The target is an archease domain-containing protein from Bacteria candidate phyla: MSAAGFERFDVAADVGVRAWGRTRAEAFAQAALGVLALAVAPDAVEARERREVRAQGDSPEALLVHWVNECLYVHEIEGFAVRRVEVLACDDALVHGVLEGEEIDPRRHRPAAAVRAATLDRAAVGMRDGCHVVSLLVDV

The starting design is a minibinder of 81 residues: DEEREAARELAEKFNAAMLNHFQQWKGLSWEAIEADVRERAERAIKRVKNPEYREEFREAVDDLLEVLRELYEEREAAAAQ

Predicted structure:
Amino acid sequence: MSAAGFERFDVAADVGVRAWGRTRAEAFAQAALGVLALAVAPDAVEARERREVRAQGDSPEALLVHWVNECLYVHEIEGFAVRRVEVLACDDALVHGVLEGEEIDPRRHRPAAAVRAATLDRAAVGMRDGCHVVSLLVDV
Amino acid sequence: DEEREAARELAEKFNAAMLNHFQQWKGLSWEAIEADVRERAERAIKRVKNPEYREEFREAVDDLLEVLRELYEEREAAAAQ
């Protein structure tokens, strides 16, 4: 398993993302990138602009879900396609990160799926073999 | 007019997103919530090129803020007991 990454999984009719990293910040960054990749492949996106994103939560799972939903907000509402995600700070209650990408261009960024929201149902934040591992379901 | 319909669709998505985010905003003052919503709205409005449709979008945000304020006040009243 690579030092950091993400993968898609399916549970019945739901789509999920599992992500990992050497730090919780890396796992959170990979989770956001994994969910955004469902909508627009990162390889199709140029890193021309930056968007700062902050989220808060009262549990690790709520923080994860809120973080991903803030990233989805930038994609869906601000019309921003994402190439890279970096989490600069991640503590018990707050995540601060940066999305690198560009304005959505429908001709170059053909959305594969409409991702509406991440949900708290089955969200998990934990550790396995010294790696931070997170997972969540998304409504597509 | 396709541009107008796109602006209205964006406003609907924005309103739905802010109502969903409201469930996640705990412990914030109304002033902080309003400032956050307005800041997000101004970033989103950049996608609307026509000035008349931008003004329509801002009016929709004002209407949304009235709804959010009522929800905020209801939550504060419930938390008092």

The site centres on the target's helical residues His66, Glu70, Tyr73, Glu76, Ile77 and Glu78, with Gln56 on a strand and Asp58 in a loop. The binder faces it with its first two helices and the loop between them. Every structure and binding outcome here comes from computation, not experiment. Each step mutates the reference, meaning the best binder so far.

## Step 1: position 20

Does N20L favour binding or disfavour it? It is predicted to favour it. Asn20, in the binder's first helix, has no lasting contact, whereas leucine rests against the target's Asn69, probably burying more surface. N20L joins the reference.

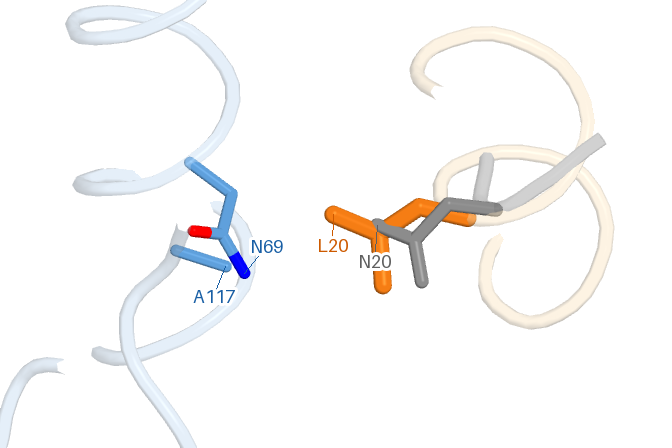
N20L beside target Asn69 and Ala117, with the old side chain gray, the new one orange and target residues blue. Here and below, any dashes link polar atoms that lie close in one sampled model; only those that persist from model to model count as bonds in the text.

## Step 2: position 40

Would R40L strengthen the binder's grip? No, the modelled grip is far weaker. From the second helix, Arg40 forms a salt bridge with the target's Glu70 and lies against its Tyr73. Leucine is shorter and uncharged, so it loses the bridge and only grazes the ring. Arg40 stays.

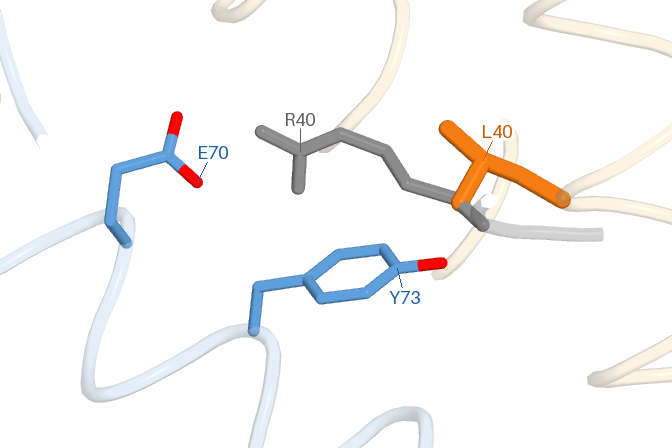
R40L with target Glu70 and Tyr73.

## Step 3: position 26

Would you keep the K26E variant or drop it? Either way, predicted binding hardly shifts. Lys26, in the binder's loop, pairs with the target's Asp58, while glutamate finds no steady partner. That bridge seems to be worth little, perhaps because water competes for it. The reference keeps lysine.

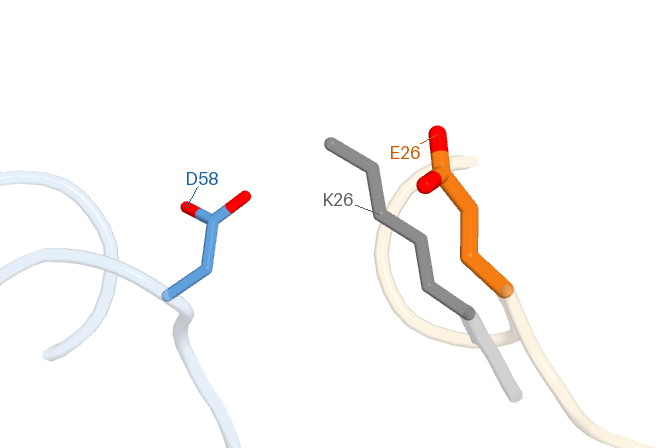
K26E with target Asp58.

## Step 4: position 15

Does the N15S variant bind more tightly than the reference? Yes, according to the prediction. Neither asparagine nor serine at this first-helix position keeps contact with the target, so the contacts leave the gain unexplained. N15S is carried forward.

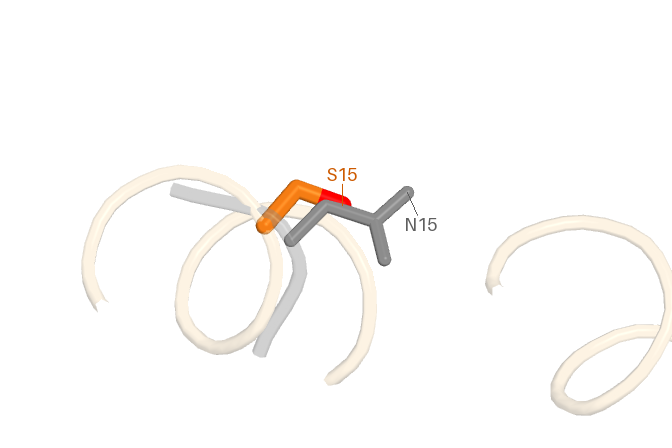
N15S, with no target residue close enough to draw.

## Step 5: position 72

Does Y72H favour binding or disfavour it? Neither, the model suggests. This position in the binder's third helix has no stable target contact with either ring. The reference is unchanged.

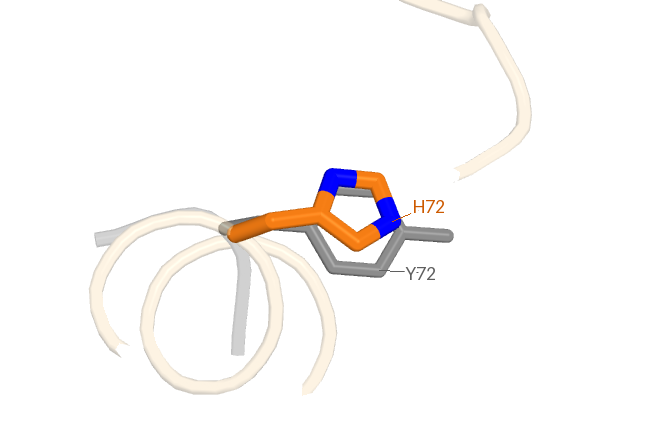
Y72H, with no target residue near enough to show.

## Step 6: positions 28 and 40

Would L28R+R40M strengthen the grip? No, it is expected to weaken it greatly. The binder's loop position 28 stays clear of the target before and after. Met40 still leans on the target's Tyr73 but has no charge to offer Glu70. The lost bridge is a likely cause, although the mutations are not separated here. Both are discarded.

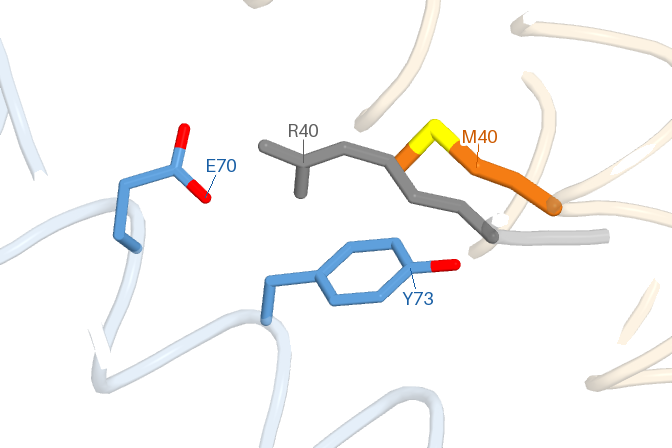
R40M with target Glu70 and Tyr73.

## Step 7: position 17

Would you keep the A17G variant or drop it? Drop it, as predicted binding suffers badly. The methyl group of the binder's Ala17 sits against the target's Tyr73. Glycine removes that contact, and the binder's Arg40 also stops packing on the ring. Glycine's flexibility may loosen the first helix as well.

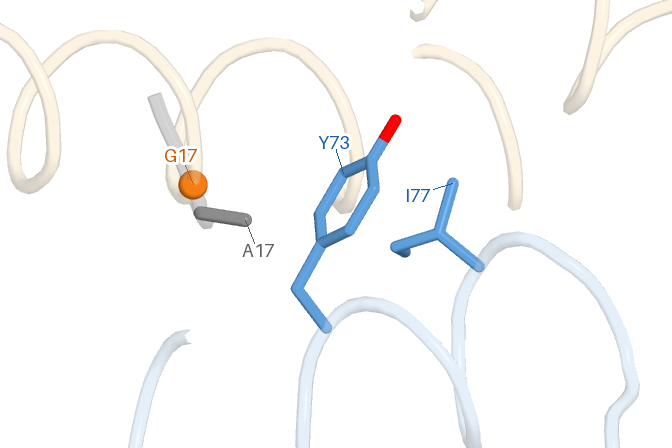
A17G with target Tyr73 and Ile77.

## Step 8: positions 21 and 23

Does the H21Y+Q23H variant bind more tightly than the reference? No, computed binding is weaker. In the first helix, His21 lies against the target's Glu70 and Tyr73. Tyrosine keeps those contacts and also reaches the target's Asn69, hydrogen bonding to its backbone. Binder position 23 loses its light touch on the target's His66. Added contacts evidently need not help, but neither mutation can be singled out. Neither is kept.

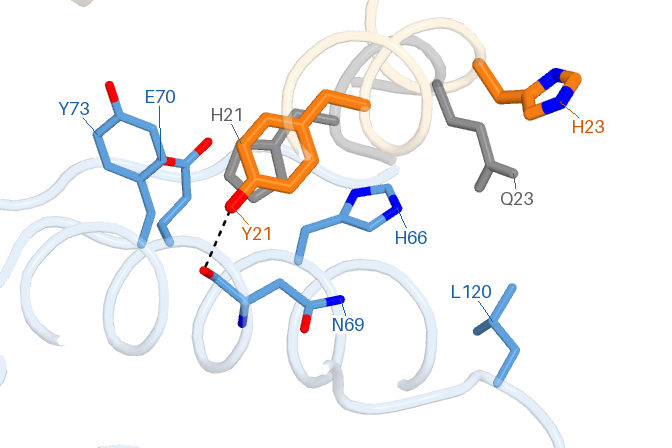
H21Y+Q23H with target His66, Asn69, Glu70 and Tyr73.

## Step 9: position 40

Does R40H favour binding or disfavour it? The prediction strongly disfavours it. Histidine packs on the target's Tyr73 but, being shorter and mostly neutral, forms no bridge to Glu70. The binder's His21 also loses its packing on both residues, suggesting that the disturbance spreads. Arg40 remains.

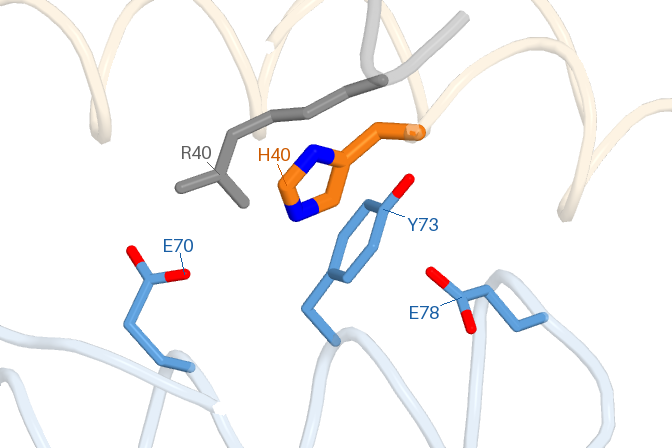
R40H with target Glu70, Tyr73 and Glu78.

## Step 10: positions 17 and 24

Would A17V+Q24R strengthen the grip? No, the predicted grip weakens sharply. Valine, like alanine, touches the target's Tyr73, and arginine adds a hydrogen bond to glutamine's packing on the target's His66. However, the binder's His21 leaves Tyr73 and its Lys26 parts from the target's Asp58. Extra bulk in the first helix may shift the fit, though this pair cannot show which mutation matters. The reference stands.

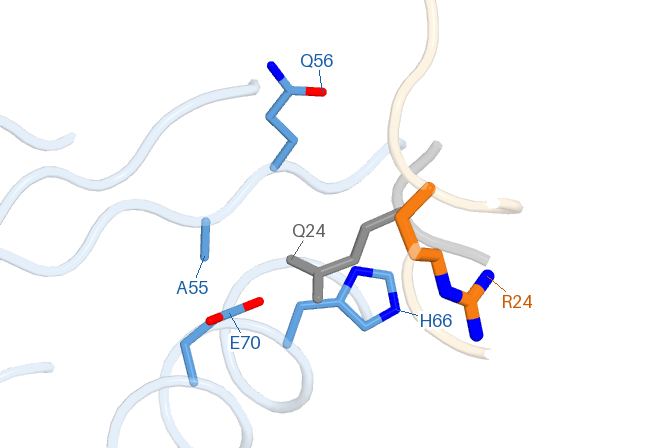
Q24R with target Gln56, His66 and Glu70.

## Step 11: position 40

Would you keep the R40N variant or drop it? Drop it, because modelled binding falls steeply. Asparagine packs on the target's Tyr73 and hydrogen bonds to it, but the Glu70 bridge is gone and the binder's Phe14 slips off Tyr73. A short polar group apparently cannot replace arginine's reach and charge.

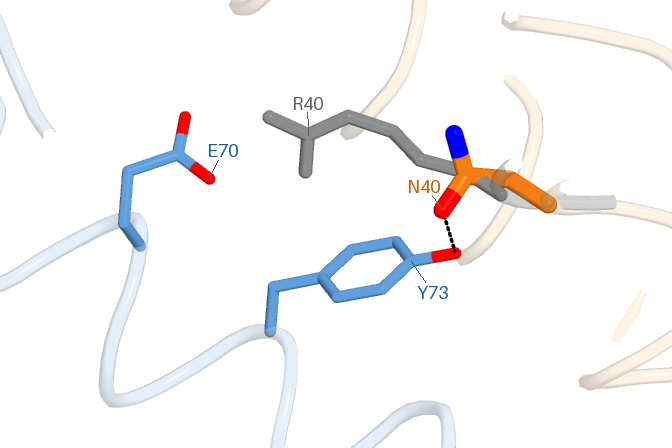
R40N with target Glu70 and Tyr73.

## Step 12: position 24

Does the Q24R variant bind more tightly than the reference? No, it is predicted to bind far more weakly. Arginine keeps the packing on the target's His66 and gains a salt bridge to Glu70, while the binder's Lys26 loses the target's Asp58. That loss cost little in step 3, so the contacts hardly explain this result. Q24R alone could account for the drop in step 10, and Gln24 stays.

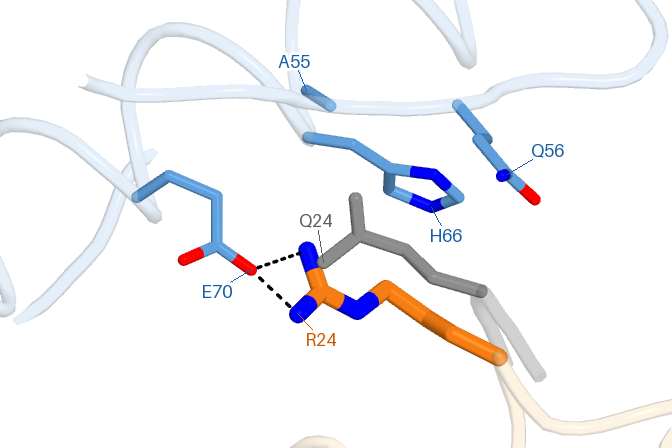
Q24R with target Ala55, Gln56, His66 and Glu70.

## Step 13: position 23

Does Q23I favour binding or disfavour it? It disfavours it in the model. The binder's Gln23 brushes the target's His66, and isoleucine loses even that. Such a faint contact says little about the cause, though a branched hydrophobic side chain may sit poorly here. Q23I is discarded.

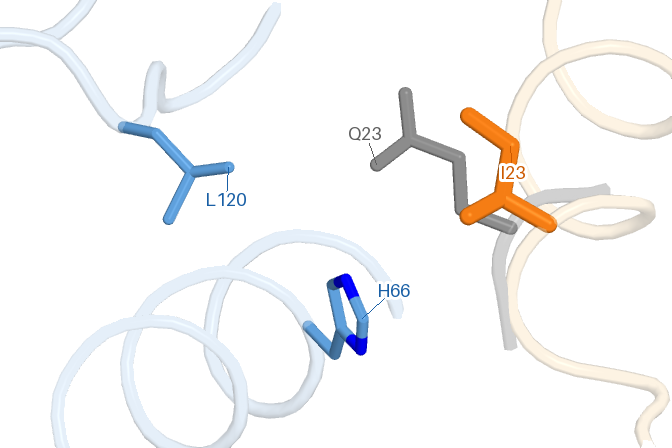
Q23I with target His66 and Leu120.

## Step 14: positions 23 and 72

Would Q23P+Y72H strengthen the grip? Yes, it is predicted to. Like glutamine, Pro23 only brushes the target's His66, and the binder's His72 makes no steady contact. The binder's Gln24 now packs on the target's Gln56, while its His21 and Arg40 stop packing on Tyr73. Since Y72H alone changed little, proline is the likelier contributor, perhaps by reshaping the end of the first helix and repositioning Gln24. Both mutations enter the reference.

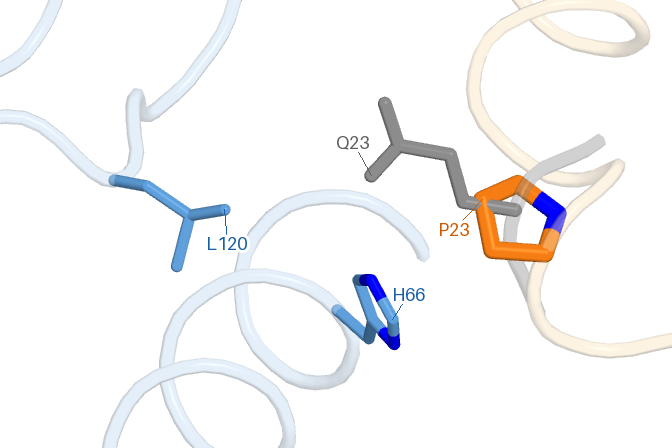
Q23P with target His66 and Leu120.

## Step 15: position 24

Would you keep the Q24T variant or drop it? Drop it, since expected binding is much poorer. In this reference, Gln24 packs on the target's Ala55, Gln56 and His66, and hydrogen bonds with Gln56 and Glu70. Threonine retains only the His66 packing, probably because it is too short to span the target's strand and helix.

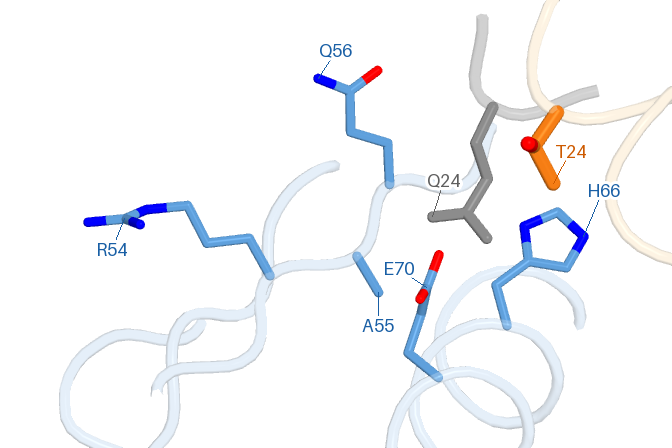
Q24T with target Ala55, Gln56, His66 and Glu70.

## Step 16: positions 20 and 21

Does the L20K+H21R variant bind more tightly than the reference? No, computed binding is far weaker. Lysine, like leucine in this reference, just skims the target's Ala117. Arginine replaces His21's hydrogen bond to the target's Glu70 with a salt bridge, but the binder's Gln24 loses its bonds to Glu70 and the Gln56 backbone. Disrupting that network may be the cost, although neither mutation is tested alone. Both are discarded.

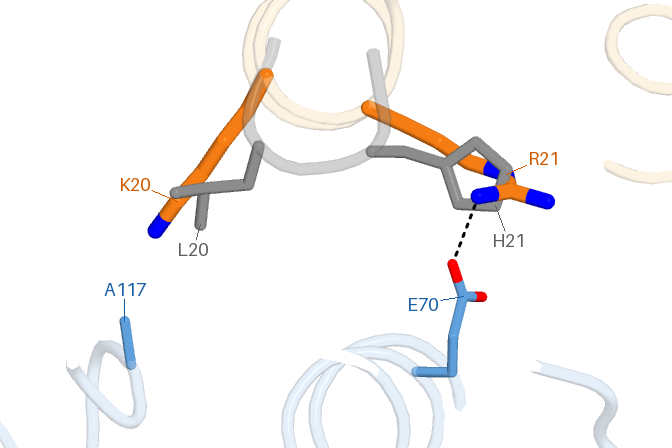
L20K+H21R with target Glu70 and Ala117.

## The resulting design

The best design is the reference from step 14, carrying N15S+N20L+Q23P+Y72H. It is predicted to bind far better than the start, with a confidently modelled interface.

Its sequence is: DEEREAARELAEKFSAAMLLHFPQWKGLSWEAIEADVRERAERAIKRVKNPEYREEFREAVDDLLEVLRELHEEREAAAAQ

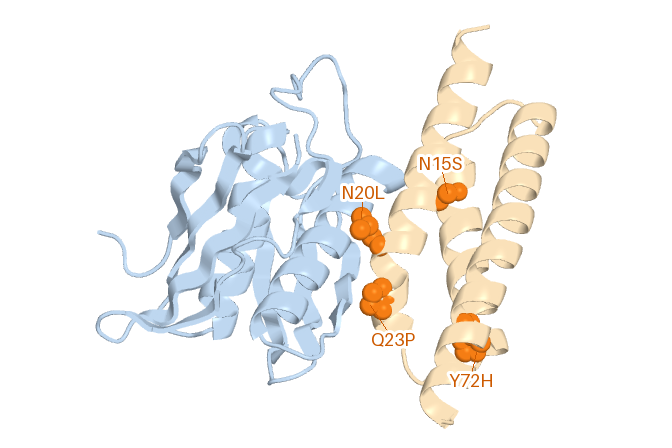
The final complex, with the target pale blue, the binder pale orange and the mutated side chains as orange spheres.

## What this target wants

The predictions favour a binder that meets the target's Glu70 with Arg40, His21 and Gln24. Position 40 appears to need a long, positive side chain. Position 24 suits glutamine, whose neutral amide and length let it link the target's strand and helix. The target's Tyr73 is covered by the binder's hydrophobic Phe14, Ala17 and Met18, and alanine is preferred to glycine at 17.

At the margins, the models favour leucine at binder position 20, serine at 15 and probably proline at 23. The binder's Leu10, Lys13, Arg43 and Arg47 engage target residues 76 to 79, though no step tests them, and the Lys26 bridge seems dispensable.

The predictions argue against replacing Arg40 or Gln24, removing the side chain at 17, or placing isoleucine at 23. They also discourage crowding Glu70 with further arginines, since both variants that gain such a salt bridge fare far worse.